Student: The target is a DUF6883 domain-containing protein from Chloroflexota: MRIIGEVVIPPDKLSRYLLVWRPKSDKSQFLAQAGFTTQNTTDLDRALRRLVIENDAIPDRRDEYGQFVQIEGLLTGPSATLHVVIVWIRPANDARFRFVTLKPAR

The starting nanobody, numbered sequentially along its chain, is: EVQLVESGGGLVQAGGSLRLSCAASGSTFSRAAVGWYRQAPGKQRVVVASIGRSGTAQYSNSVKGRFTISRDNAKNTVYLQMNSLKPEDTAVYYCWLFLSISNRYWGQGTQVTVSS

Predicted structure:
Amino acid sequence: MRIIGEVVIPPDKLSRYLLVWRPKSDKSQFLAQAGFTTQNTTDLDRALRRLVIENDAIPDRRDEYGQFVQIEGLLTGPSATLHVVIVWIRPANDARFRFVTLKPAR
Amino acid sequence: EVQLVESGGGLVQAGGSLRLSCAASGSTFSRAAVGWYRQAPGKQRVVVASIGRSGTAQYSNSVKGRFTISRDNAKNTVYLQMNSLKPEDTAVYYCWLFLSISNRYWGQGTQVTVSS
């Protein structure tokens, strides 16, 4: 399926989760390979939204929180391109898909 | 289990062309995203191109405009047409098949060498 319309990407997910080093499930070192840092979070926001526009969403599980979908694609940063899977949820009480996390597709 | 076999690599002069093929076993190809990585000597493996199950192609900036990815679901095969080849394109090229985060496969790779 294609996600139509705007998605929700909370700014804190970019600036305080994806781009900040963590002892477990760190995304920041992976994203830094493409040149994404806390100093260019708007570039990451745009790249994530481009992936939504350019790729099919594949339905995943549904639970009490909503419908999960995955988007596999190429995330182009300032210095390199990464192969990623983006996880989104459409909550039961919202028509908009919300960003959950990013994983390397490797 | 899916097996992926690349072919079409070889030695070519700069400015030349090659077409890589990757044949997939099993019945999952048409449901998968497929694509190509490459790894140059002493470098990290990087993504080159992908094509989704709906046929939407994506490229890294380094190959955009020169390479074309395509798929033939009837033959369970993904192709990479490489034109205007440069010495920096020298690498082992791996195809990959992606059904989900937990169901991903790589091939053994095919060597591409571009001489100046």

Tutor: All structures and binding outcomes here come from prediction, and none from measurement.

Student: How does Ala33→Asn in the binder's CDR1 compare with the starting design?

Tutor: It is predicted to do better, and becomes the running best. Ala33 only grazes the target's Glu72, whereas Asn33 rests against it and hydrogen-bonds to its side chain and backbone. An amide likely suits this acidic neighbor because it offers donors that a methyl group lacks.

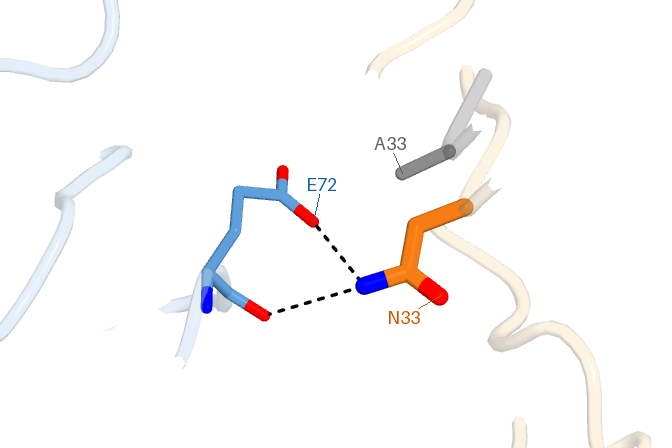
Ala33→Asn beside target Glu72, with the old side chain gray, the new one orange and the target blue. In every panel, a dashed line is a polar contact in that particular model; only those that persist from model to model count as bonds in the text.

Student: Would Asn33→Ala with Phe98→Tyr in CDR3 help or hurt the interaction?

Tutor: Hurt it badly, by the prediction, so Asn33 and Phe98 stay. The reversion removes the amide that bonds to target Glu72, while tyrosine adds a hydroxyl to a ring lying against target Glu72 and Val85. No reliable binding arrangement emerges, and neither change can take the blame alone.

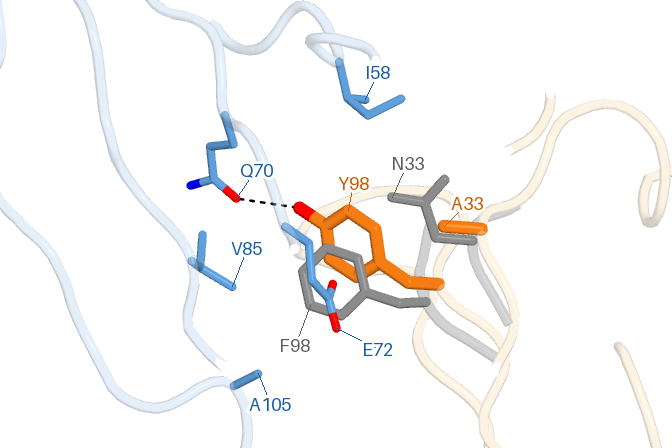
Phe98→Tyr and Asn33→Ala near target Gln70, Glu72 and Val85.

Student: So if I introduce Gln58→Tyr in CDR2, with Phe98→Thr, Ser100→Tyr and Arg104→Leu in CDR3, does binding go down?

Tutor: Yes, predicted binding drops sharply. In the running best, Gln58 hydrogen-bonds to target Asn55, Phe98 covers target Glu72 and Val85, Ser100 brushes target Gln70, and Arg104 bonds to the backbone of target Ala105. Giving up that ring and those polar groups together may be too much, but the candidate cannot be placed well enough to tell.

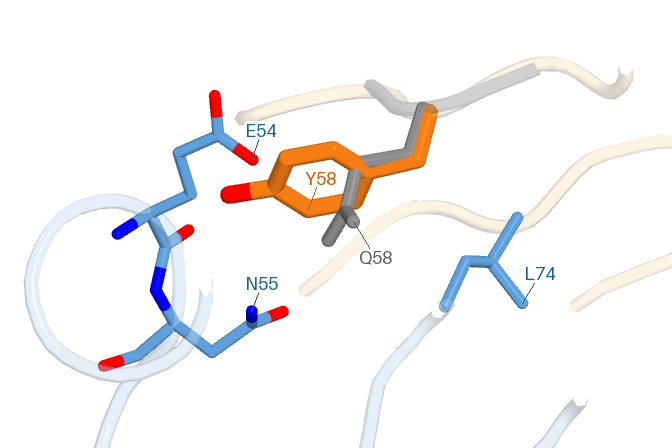
Gln58→Tyr laid onto the earlier design's pose, with target Glu54, Asn55 and Leu74.

Student: Are Ser50→Leu and Tyr59→Thr in CDR2, plus Phe98→Val and Ser100→Asn, a gain or a loss?

Tutor: Seemingly a loss in computed binding. Leu50 extends serine's contact with target Leu74 to Gly73 and His83, but Val98 hardly reaches the target, and binder positions 59 and 100 remain marginal. The binder's Ile101 loses its hold on target Gln70 and Val85, and Asn33 loses a bond to target Glu72, although Arg104 gains a salt bridge there. Shrinking the ring at 98 plausibly unsettles its neighbors.

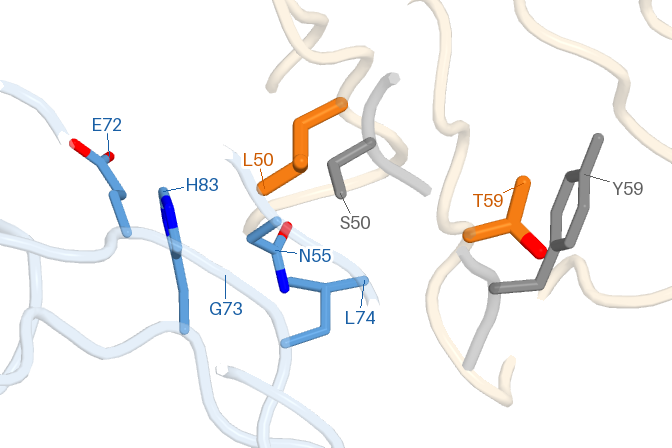
Ser50→Leu and Tyr59→Thr with target Gly73, Leu74 and His83.

Student: Should I expect Ser50→Leu with Gly52→Asn, both in CDR2, to leave binding intact or alter it?

Tutor: Expect a shift for the better in the model, and both changes join the running best. Leu50 lies against target Gly73 as well as Leu74, a sensible setting for a nonpolar side chain. Gly52 has no lasting contact, while Asn52 hydrogen-bonds to target Asn55 and the backbone of target Glu54. Either change or both could supply the gain.

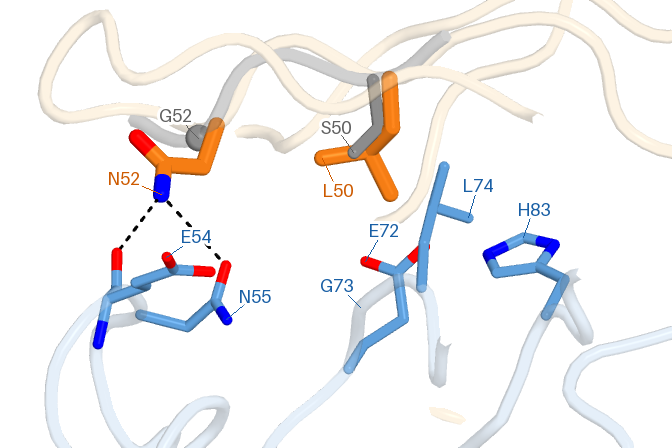
Ser50→Leu and Gly52→Asn with target Glu54, Asn55, Gly73 and Leu74.

Student: Would Tyr59→Ile with Phe98→Pro tighten or loosen the grip?

Tutor: Loosen it greatly, the prediction says, leaving no trustworthy complex. The binder's Tyr59 only skims target Leu74 and Thr81, so suspicion falls mostly on position 98. Proline removes the aromatic surface facing target Glu72 and Val85, and its constrained backbone may distort CDR3.

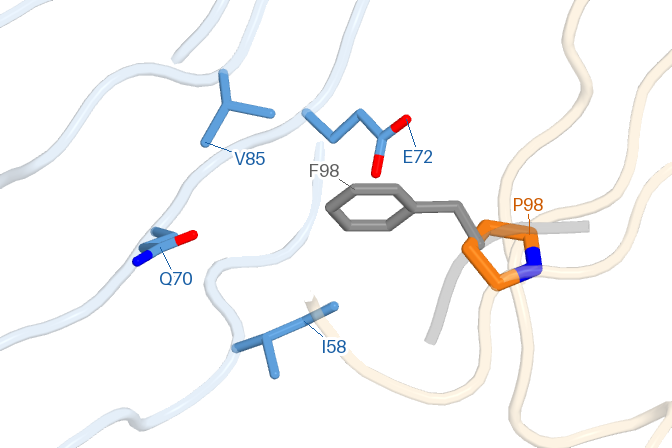
Phe98→Pro with target Ile58, Gln70, Glu72 and Val85.

Student: How does Thr28→Val in CDR1 measure up to the running best?

Tutor: It probably matches it in predicted binding, and Thr28 is retained. Neither residue keeps contact with the target, so exchanging a hydroxyl for a methyl presumably goes unnoticed at the interface.

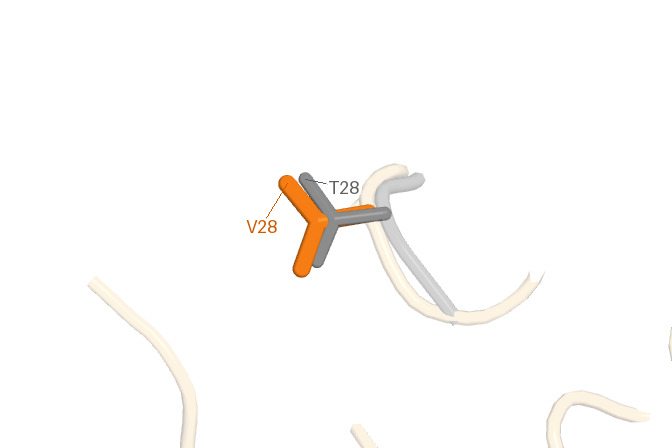
Thr28→Val, with no target residue near enough to draw.

Student: Would Ser54→Asn in CDR2, together with Ser100→Tyr, help or hurt?

Tutor: Hurt, as modelled, so both serines remain. Ser54 hydrogen-bonds to target Arg2 and Asp56, but Asn54 keeps only Asp56, and the binder's neighboring Arg53 stops leaning on that aspartate. Tyr100 merely trades a faint touch on target Gln70 for one on target Ile58. The extra bulk seems to disturb CDR2's polar contacts while adding little in CDR3.

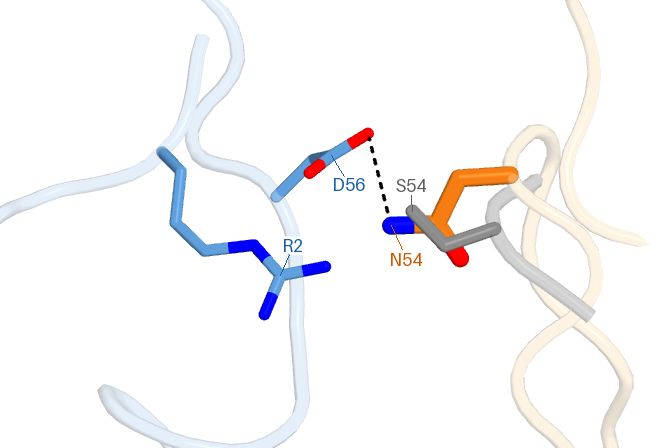
Ser54→Asn beside target Arg2 and Asp56.

Student: If I put Leu99→Gly and Arg104→Val into CDR3, does binding go down?

Tutor: Yes, it is predicted to drop. Arg104 hydrogen-bonds to the backbone of target Ala105 and Arg106, whereas valine has no side-chain donor and scarcely reaches Arg106. Gly99 gives up leucine's light contact with target Ile58 and may make the loop floppier. The two costs cannot be separated here.

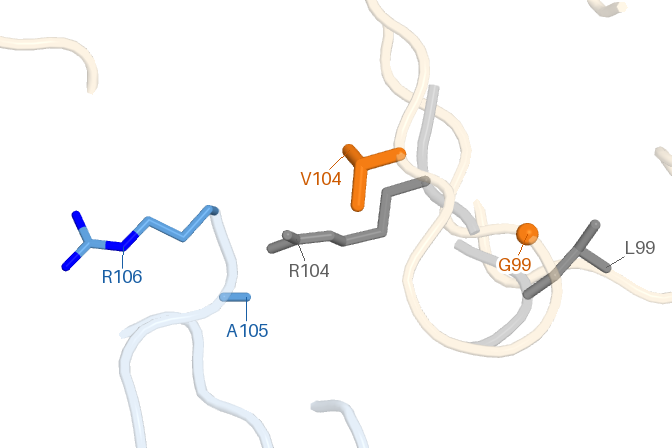
Arg104→Val and Leu99→Gly with target Ala105 and Arg106.

Student: In your view, is combining Asn33→Met, Trp96→Thr, Ile101→Phe and Arg104→Ile a gain or a loss?

Tutor: Seemingly a large loss, with no dependable complex predicted. It strips out the side chains that bond binder position 33 to target Glu72 and position 104 to the target's backbone. In CDR3 it also removes Trp96's ring from target Glu72 and His83, and enlarges the residue facing target Gln70 and Val85. Any of these could contribute.

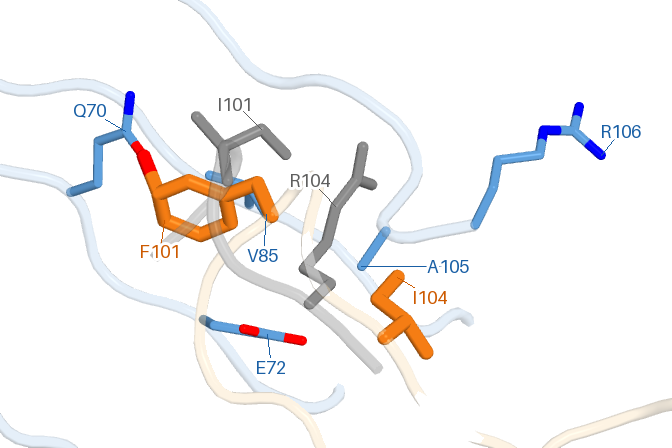
Ile101→Phe and Arg104→Ile with target Gln70, Val85, Ala105 and Arg106.

Student: Should I expect Tyr59→Gly, Phe98→Trp, Ser100→Gly and Ile101→Gln to leave binding as it is?

Tutor: They are expected to improve it, and all four enter the running best. Trp98 keeps the contacts with target Glu72 and Val85 and spreads onto Ile58 and Gln70, as a broader ring might. Gln101 leaves target Val85 but hydrogen-bonds to the backbone of target Pro59 and rests on Asp60, with its own backbone still bonded to Gln70. The glycines hardly engage the target. Meanwhile, the binder's Arg104 exchanges its bond to target Ala105 for a salt bridge with Glu72. The credit belongs to the set.

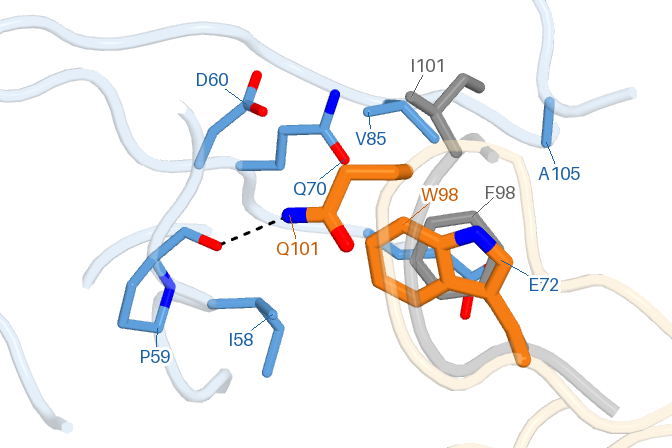
Phe98→Trp and Ile101→Gln with target Ile58, Pro59, Asp60, Gln70, Glu72 and Val85.

Student: Would Arg53→Tyr, Ser54→Asn, Gln101→Leu and Arg104→Ser tighten or loosen the hold?

Tutor: Loosen it severely, to the point that no convincing fit is predicted. The binder's Arg53 and Arg104 form salt bridges with target Asp56 and Glu72, respectively, which neutral replacements cannot do. Leucine also lacks the amide that reaches target Pro59, and the serine serving target Arg2 and Asp56 is replaced. Weakening polar anchors in both loops is a likely cause.

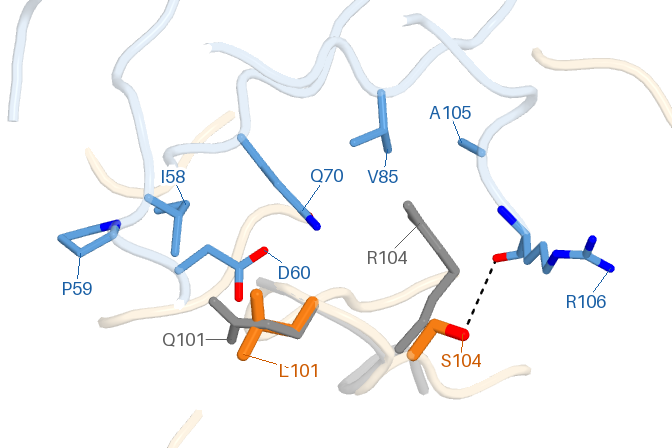
Gln101→Leu and Arg104→Ser with target Pro59, Asp60, Gln70 and Arg106.

Student: Evaluate the reversion Gly59→Tyr against the running best.

Tutor: The two come out about level in the prediction, so Gly59 stays. Glycine brushes target Leu74, and tyrosine adds only a glancing touch on target Thr81. This suggests that the earlier four-change gain comes from its CDR3 members.

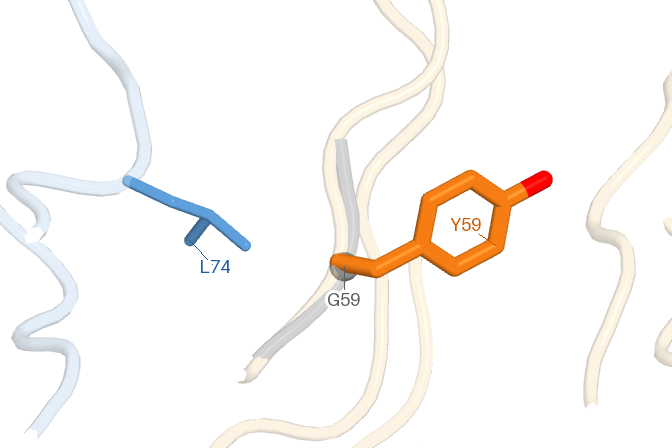
Gly59→Tyr beside target Leu74.

Student: Would Arg53→Tyr alone help or hurt?

Tutor: Hurt, as computed, so arginine is kept. Tyrosine still lies against target Asp56 and Ile58 and adds a hydrogen bond to the backbone of target Met1. However, the salt bridge to Asp56 disappears, as does the bond from binder Asn52 to target Asn55. New bonds from the binder's Ser54 and Thr56 apparently cannot compensate, which points to a need for positive charge here.

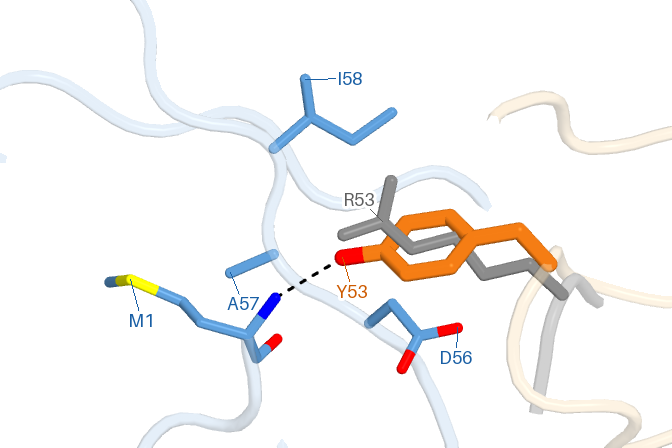
Arg53→Tyr with target Met1, Asp56 and Ile58.

Student: And if I introduce Asn52→Gly, does binding fall?

Tutor: Yes, modelled binding falls, and Asn52 stays. Glycine forfeits the hydrogen bonds to target Glu54 and Asn55, even as binder Ser54 and Thr56 gain bonds to target Asp56 and Arg2. Because Leu50 is still present, this candidate shows the asparagine contributing in its own right.

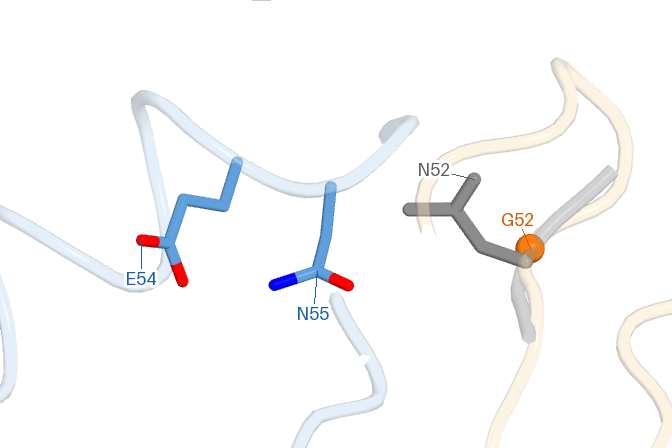
Asn52→Gly beside target Glu54 and Asn55.

Student: Do you read Trp98→Tyr as a gain or a loss?

Tutor: A predicted loss. Tyrosine still meets target Ile58, Glu72 and Val85, but it hydrogen-bonds to Gln70 instead of lying against it, and the binder's Arg53 slips off target Ile58. Broad ring contact appears to be worth more here than the added bond.

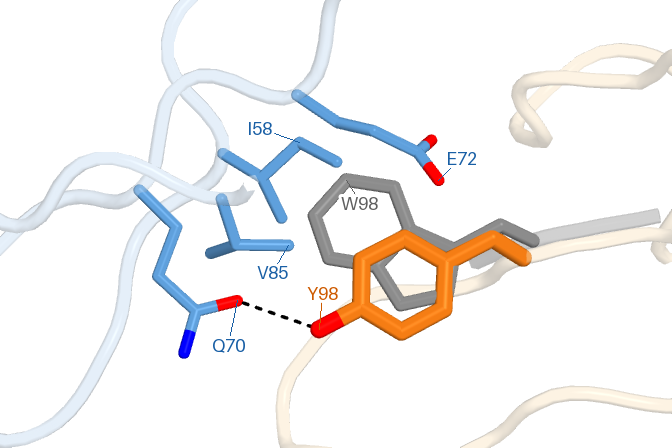
Trp98→Tyr with target Ile58, Gln70, Glu72 and Val85.

Student: Which design comes out best overall?

Tutor: The one carrying Ala33→Asn, Ser50→Leu, Gly52→Asn, Tyr59→Gly, Phe98→Trp, Ser100→Gly and Ile101→Gln. Its interface is confidently modelled, and it is predicted to bind far better than the start. Its sequence is: EVQLVESGGGLVQAGGSLRLSCAASGSTFSRANVGWYRQAPGKQRVVVALINRSGTAQGSNSVKGRFTISRDNAKNTVYLQMNSLKPEDTAVYYCWLWLGQSNRYWGQGTQVTVSS

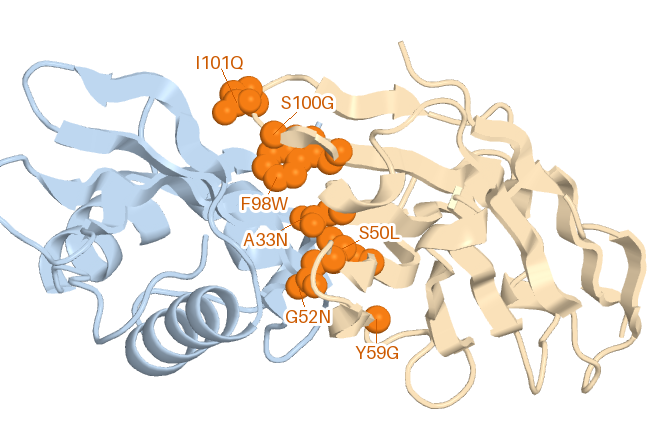
The whole final complex, with the target pale blue, the binder pale orange and side chains that differ from the start as orange spheres.

Student: What does this target want from a binder?

Tutor: The predictions favor large rings and nonpolar side chains over the target's strands. Trp98 covers target Ile58, Gln70, Glu72 and Val85, Trp96 meets target Glu72 and His83, and Leu50 sits by target Gly73 and Leu74. The binder's framework residues Tyr37 and Val47 add contact at target His83, though no candidate varies them.

Around that center, they favor hydrogen bonds and positive charge: Asn33 and Arg104 facing target Glu72, Asn52 facing target Glu54 and Asn55, and Arg53 and Ser54 facing target Asp56. Gln101 reaches target Pro59. Single changes support Asn33, Asn52, Arg53 and Trp98, while the other preferences rest on combinations.

Binder positions 28 and 59 tolerate the alternatives tried. The predictions argue against tyrosine at 98, losing the amide at 33 or 52, and removing the charge at 53. They also disfavor every combination tried that puts a small residue or proline at 98, or replaces Ser54 or Arg104.